Mutations in a nanobody designed against a bacterial sigma-70 domain protein

The target was a bacterial RNA polymerase sigma-70 domain-containing protein, or possibly one domain of it. The site lay mainly along its N-terminal tail and the helix that followed, where nonpolar and acidic side chains sat close together, with contributions from a loop and from a helix near the C terminus. All structures and binding effects described here were predicted by computation, and none was measured in a laboratory.

Target sequence: MPVDAASFILLQEQLDSVLHTLSDREKKVIQLRFGLTDGHPRTLEEVGREFGVTRERIRQIESKTLSKLRHPSRSQKLRDYLE

Starting nanobody (VHH): EVQLVESGGGLVQPGGSLTLSCAASGFTVSSDVMAWYRQAPGKKRELVAAIAPKGRIRYMDSVKGRFTISRDNAKNSVYLQMNSLRAEDTAVYYCARVSSASFLPDSWGQGTLVTVSS

Predicted complex (target, then binder):
């Protein structure tokens, strides 16, 4: 099902509210991956290169973070449609 | 029963300003993502700006620094302040509610025409 670009702002807003529960490094990874600072999400490759971590490690951080949201399954739909 | 009514469009010279208003009824504007879209003749409708329930805002790149979206909960209304207008901003502007269930706009206004021309 298509997702409008406006709906992605919901995921970004939810992520903002849980960033404080992450380590400083995890927070920066999430901010870059989901475009929380400049509105432009980065690819797994770009984030991995920036932080010297594997794609699998980034996915683990994403999964951990998404599980902290009020509606993790809905948030996962929004995340999946970006890829 | 959901209604969105846009107003404030008109003819303006390049460099000018307009404020668009979107009066909502049948729902509370702070419970959903509210967005402005625009459609120029022969082009697809495109997102201009959006505001989320807790206040996160997104703009399309070409309007950043020139346009401001805001929300007035007491008037149940959403606004688009447009400054430094350019000819390429000419379009019909639509207010929309973006459904958190379908992740798509599910309610639209009739639109208000903005023409930027010498």

Residues are numbered sequentially along each chain, not by an antibody scheme. In the starting model, the binder's CDR2 loop lay against the target helix around I9 and E13, its CDR3 loop ran beside target V3 and D4, and its framework residues Y37 and L47 met target residues D4 to A6. Each trial was made from, and compared with, the baseline, meaning the best design up to that point.

1. The first trial combined P53R, S99H and F103V. Binder P53, in CDR2, had rested against target L10. In CDR3, S99 had grazed target S7, while F103 had lain among target V3, S7, R74, K77 and L78, its backbone hydrogen-bonded to D4 and S7. The variant was predicted to bind far less tightly than the baseline. It could not be placed reliably on the target, so no contacts explained the loss, and no single mutation could be blamed.

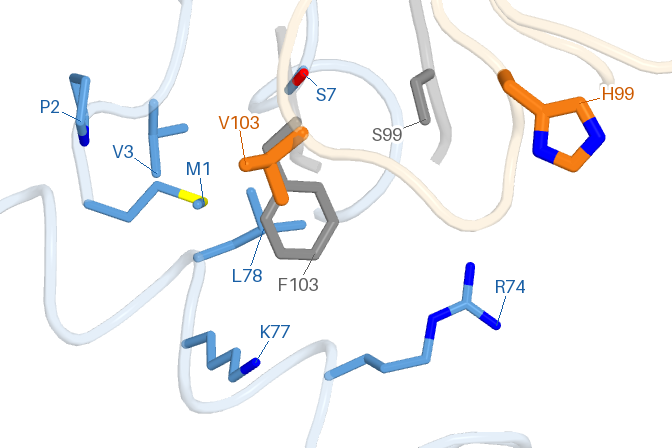
F103V and S99H overlaid on the baseline pose near target V3, S7, R74 and L78, with old side chains gray, new ones orange and target residues blue. Each close-up shows one of several predicted models, with close polar atoms joined by dashes; the text follows the consensus of the predictions, so the two can differ.

2. K54N changed a CDR2 lysine that had leaned against target E13 and hydrogen-bonded to it through the backbone. With this mutation, the binder was expected to underperform the baseline by a wide margin. No dependable pose emerged. Losing a positive charge beside a glutamate may have mattered, but so may the shape or backbone preferences of asparagine, and the cause stayed open.

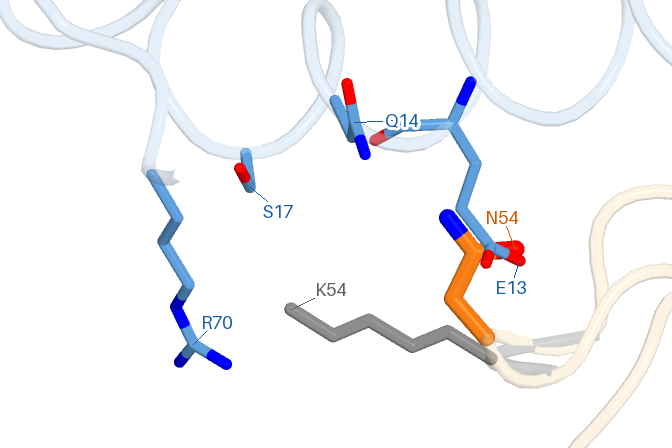
K54N overlaid on the baseline pose, with target E13, Q14, S17 and R70.

3. F103M replaced the CDR3 ring that had contacted target V3, S7, R74, K77 and L78. The computed verdict was neutral for binding, and the baseline was kept. Methionine preserved the backbone hydrogen bonds and all of that packing except against target K77. A flexible nonpolar chain could apparently stand in for the ring in this pose.

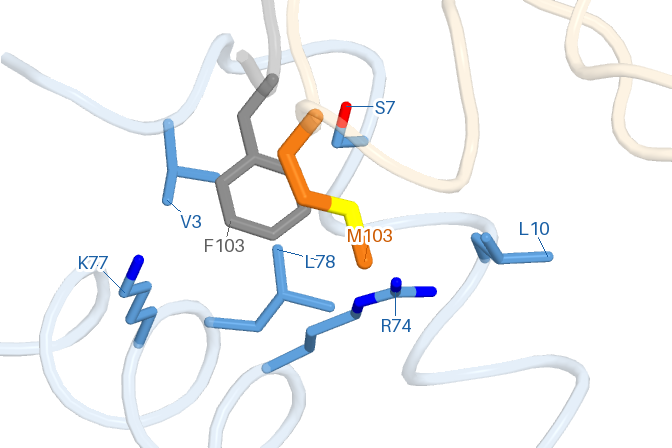
F103M among target V3, S7, L10, R74, K77 and L78.

4. P105W put a large aromatic residue in CDR3 where proline had sat against target D4. Predicted affinity fell below that of the baseline. The tryptophan found no lasting contact. Binder Y37 and R56 also lost their packing against target D4 and E13, respectively, and binder R58 lost its hydrogen bond to the backbone of target A5. The compact, rigid proline may have held the loop in a shape that helped seat the whole binder.

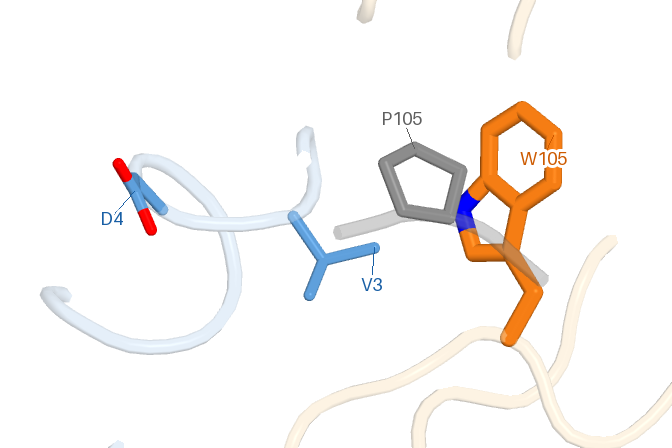
P105W beside target V3 and D4.

5. F103T placed a small polar residue where the CDR3 ring had reached from target V3 to R74, K77 and L78. In the model, the variant bound about as tightly as the baseline, which remained in place. Threonine kept the backbone hydrogen bonds, touched target V3 and L78, and hydrogen-bonded to the backbone of target P2. Binder V98 gained contact with target S7, and binder L104 with target D4. These additions plausibly made up for the missing ring.

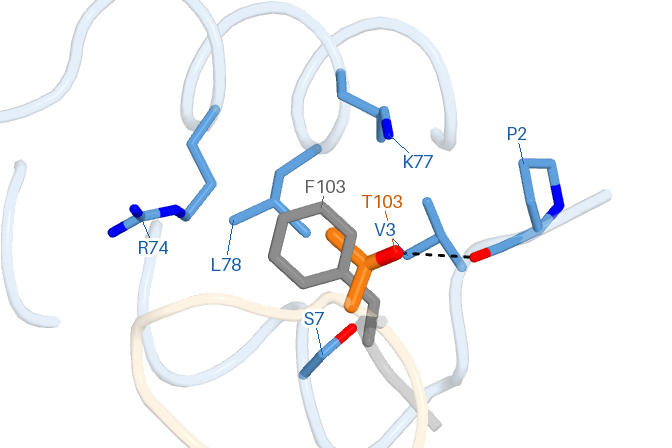
F103T with target P2, V3, S7, R74, K77 and L78.

6. S100W, L104Y and P105Y brought aromatic side chains into CDR3. Binder S100 had only brushed target L10 and R74, while L104 had contacted target V3 and P105 target D4. With these mutations included, the binder was predicted to underperform the baseline. W100 settled against target L10, Q14 and H71, but the tyrosines scarcely reached the target. Binder Y37 and F103 lost packing against target D4 and V3, and binder R58 lost its bond to target A5. Losses near the target's N terminus seemed to outweigh the new packing, though the individual effects were not separated.

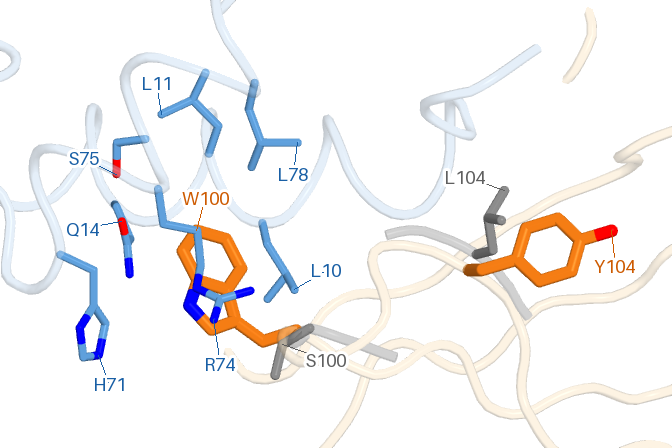
S100W and L104Y, with target L10, Q14, H71 and R74 among the residues drawn.

7. R56G removed a CDR2 side chain that had lain along target I9, Q12 and E13, formed a salt bridge with D16 and hydrogen-bonded to the backbone of L36. The change was computed to be strongly destabilizing for binding. The variant had no trustworthy pose. Glycine could supply none of those side-chain interactions and may also have loosened the loop.

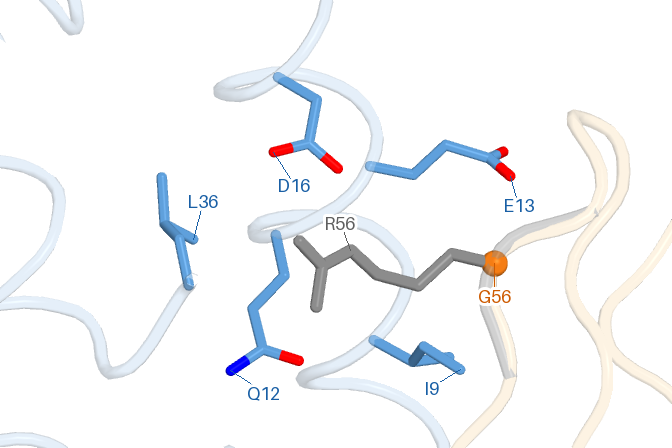
R56G overlaid on the baseline pose, with target I9, Q12, E13, D16 and L36.

8. K54D, G55E and S102T were made together. The backbones of binder K54 and G55 had hydrogen-bonded to target E13, and S102, in CDR3, had skimmed target P2. Modelled affinity stood far below that of the baseline, and the binding geometry was left uncertain. Repulsion between the new carboxylates and target E13 was a reasonable suspect, as was the loss of glycine's backbone freedom, but neither was tested alone.

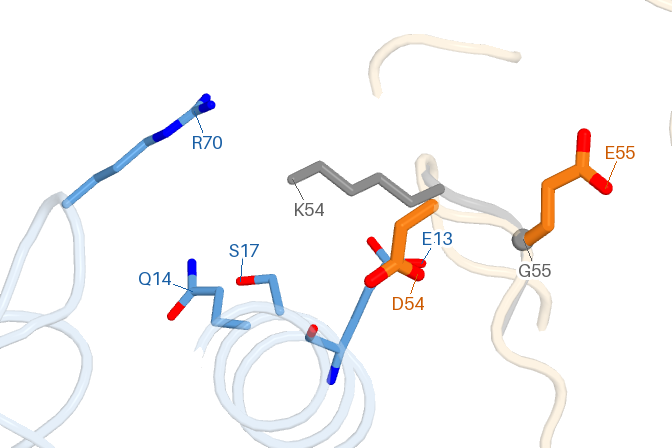
K54D and G55E overlaid on the baseline pose, with target E13, Q14, S17 and R70.

9. R56L substituted a nonpolar side chain for the arginine that had linked CDR2 to target D16 and L36. The complex was predicted to be less tight than the baseline. Leucine retained the packing along target I9, Q12 and E13 and the backbone bond to E13, but gave up the salt bridge and the bond to L36. Binder F103 gained target L11, while some contacts with target V3, D4 and A5 disappeared. The loss was milder than with glycine, suggesting that both the arginine's hydrocarbon stem and its charged tip contributed.

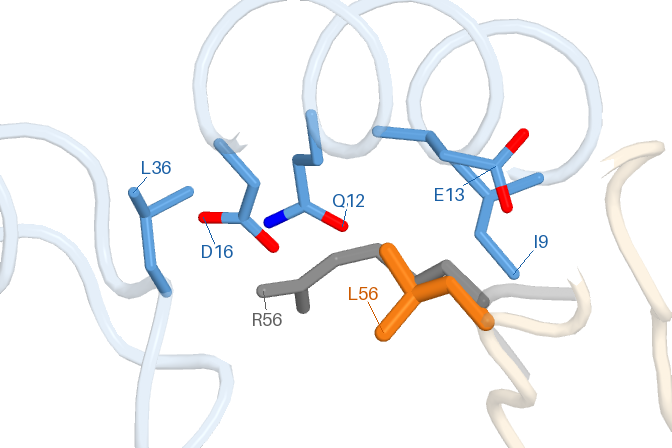
R56L with target I9, Q12, E13, D16 and L36.

10. K54S, R58Y and S100A altered both CDR2 and CDR3. Binder K54 had lain against target E13, R58 had hydrogen-bonded to the backbone of target A5, and S100 had lightly touched target L10 and R74. Carrying this set, the binder was expected to outbind the baseline, and it became the new baseline. S54 kept the backbone bond to target E13 and added another hydrogen bond to it, Y58 rested against target A5, and A100 made only glancing contact. Binder R56 gained a salt bridge with target E13, and binder P53 and L47 gained packing, while V33 and Y37 lost some. A fuller polar network around E13 may have helped, although no mutation was isolated. A positive charge at position 54 was evidently dispensable in this combination.

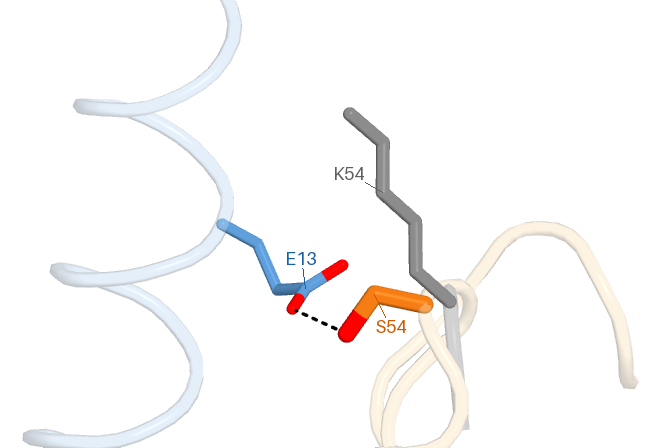
K54S beside target E13, with the earlier binder overlaid on the variant's pose.

11. F103L shortened the CDR3 side chain, which in the new baseline had nestled against target L10, L11, Q14 and L78. The prediction classed it as destabilizing for binding. Leucine kept the backbone bond to target S7 and contacted L10, R74 and L78, but missed L11 and Q14. New contacts from binder Y37, V98 and A101 did not compensate. Since methionine and threonine had been tolerated earlier, the ring's reach may have mattered more in this shifted setting.

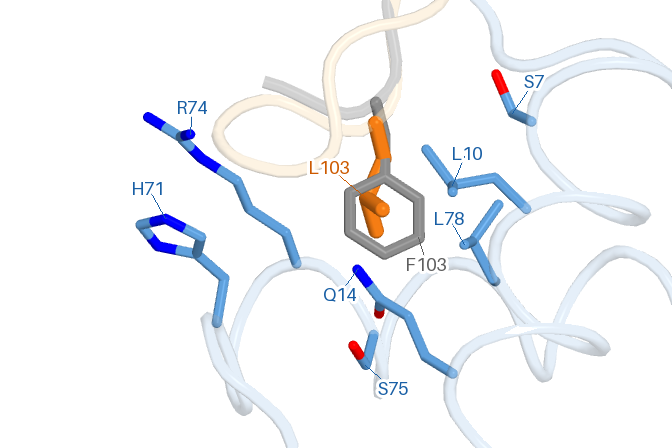
F103L with target S7, L10, Q14, R74 and L78 among the residues drawn.

12. S102R introduced a positive charge at a CDR3 position that had been in marginal contact with target R74. Computed affinity stayed about level with that of the baseline, and the mutation was not carried forward. The arginine lay near the like charge of target R74, while binder V33, V98 and F103 gained contacts with target I9, A6 and S75, respectively. Any repulsion was perhaps weak or offset by that packing.

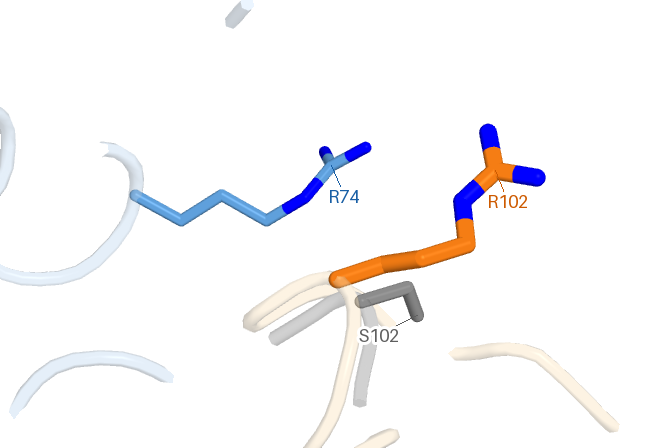
S102R beside target R74.

13. R56K, Y58R and S99E came together. Binder R56 had formed salt bridges with target E13 and D16 and a hydrogen bond to the L36 backbone, Y58 had contacted target A5, and S99 had grazed target L10. The variant was predicted to bind much less tightly than the baseline, and no reliable arrangement of the complex was found. Lysine retained the charge but lacked arginine's branched hydrogen-bonding group, a possible cause that could not be separated from the other mutations.

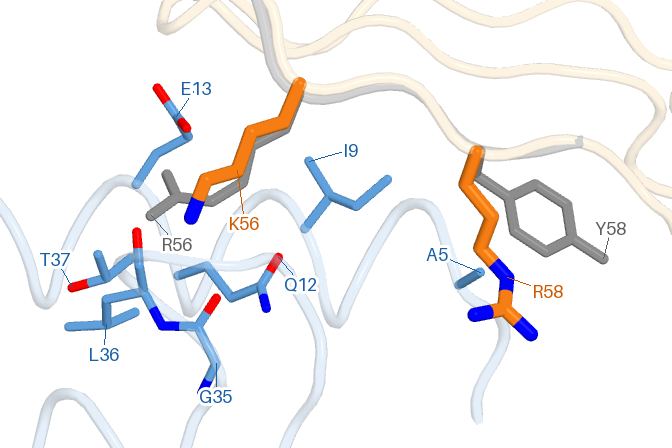
R56K and Y58R overlaid on the baseline pose near target A5, Q12, E13 and L36.

14. A100S restored the original CDR3 serine where alanine had only skimmed target L10, Q14 and H71. With serine back, the binder was expected to outbind the baseline, and this variant took its place. S100 made a backbone hydrogen bond to target Q14, and binder V33, Y37 and V98 gained packing against target I9, D4 and L10, respectively. Serine may therefore have acted through the seating of the loop. The result also implied that the gain in trial 10 had come from K54S, R58Y or both.

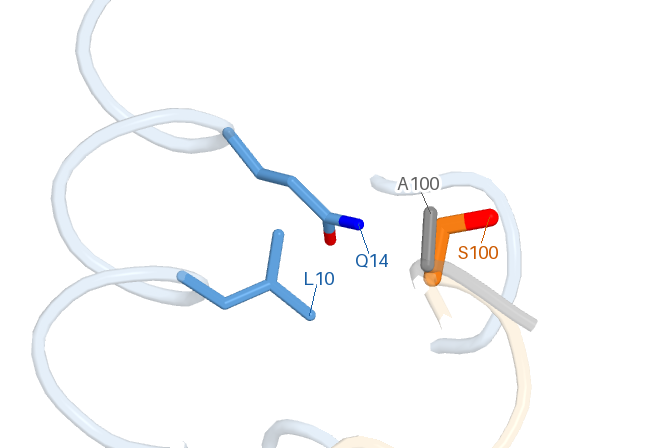
A100S with target L10 and Q14.

15. S100I, S102T and L104A all fell in CDR3. Binder S100 had bonded to target Q14, S102 had brushed target R74, and L104 had lain against target V3. The computed verdict on the set was severely destabilizing for binding. Without a credible pose, crowding at position 100 and lost nonpolar contact at position 104 remained conjectures.

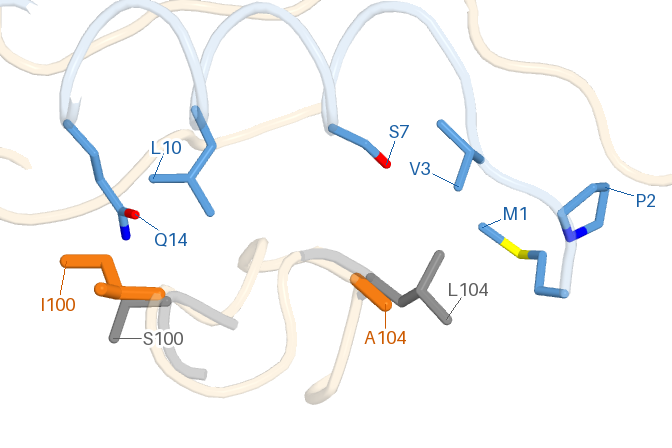
S100I and L104A overlaid on the baseline pose near target V3, S7, L10 and Q14.

16. A35N, R56K and A101Q changed a residue in each CDR. Binder A35 had just reached target A6, R56 had engaged target Q12, E13, D16 and L36, and A101 had sat against target H71. Predicted affinity dropped far below that of the baseline, and the variant could not be positioned with confidence. R56K had again accompanied a large loss, but the larger polar residues replacing the alanines could also have been responsible.

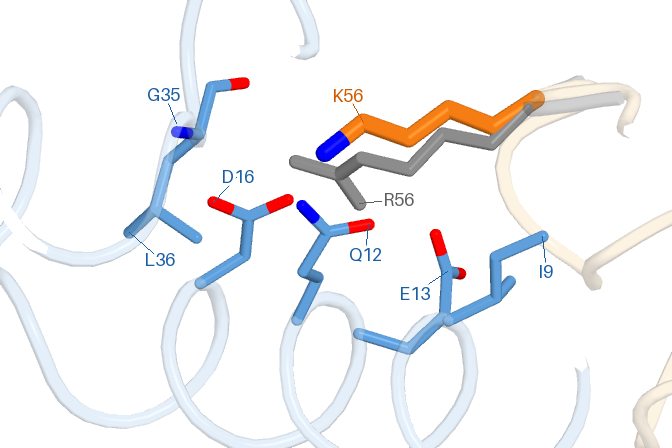
R56K overlaid on the baseline pose near target Q12, E13, D16 and L36.

The best design overall was that of trial 14, which differed from the start only by K54S and R58Y. It was predicted to bind better than the starting nanobody, and its interface was modelled with moderate confidence.

Final nanobody: EVQLVESGGGLVQPGGSLTLSCAASGFTVSSDVMAWYRQAPGKKRELVAAIAPSGRIYYMDSVKGRFTISRDNAKNSVYLQMNSLRAEDTAVYYCARVSSASFLPDSWGQGTLVTVSS

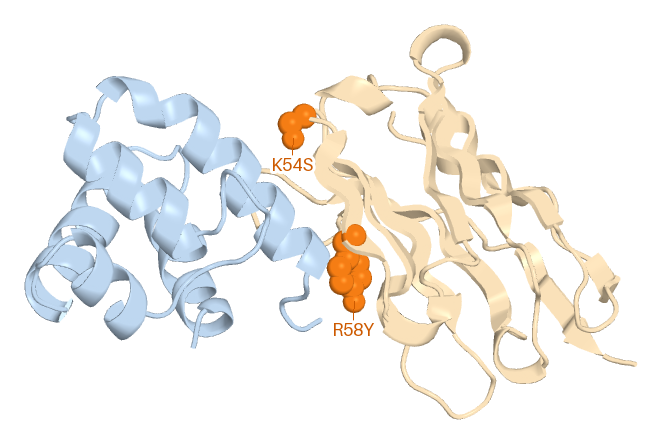
The whole final complex, with the target pale blue, the binder pale orange and the side chains that differ from the start as orange spheres.

The predictions favored a binder whose CDR2 met the target's acidic E13 and D16 with positive charge and hydrogen bonds. Arginine at binder position 56 was the clearest preference, bridging both acids and reaching the backbone of target L36. Serine at 54, bonded to target E13, and tyrosine at 58, against target A5, were favored as a pair. In CDR3, the models preferred serine to alanine at 100 and phenylalanine to leucine at 103, where the ring covered target L10, L11 and L78, although the starting pose had accepted methionine or threonine. Binder Y37, L47 and L104 completed the interface near the target's N terminus.

The predictions disfavored glycine or leucine at binder position 56, asparagine at 54 and tryptophan in place of P105. Lysine at 56, acidic residues at 54 and 55, and bulky residues at 100 appeared only in combinations predicted to bind less well, so the case for avoiding each of them was less certain.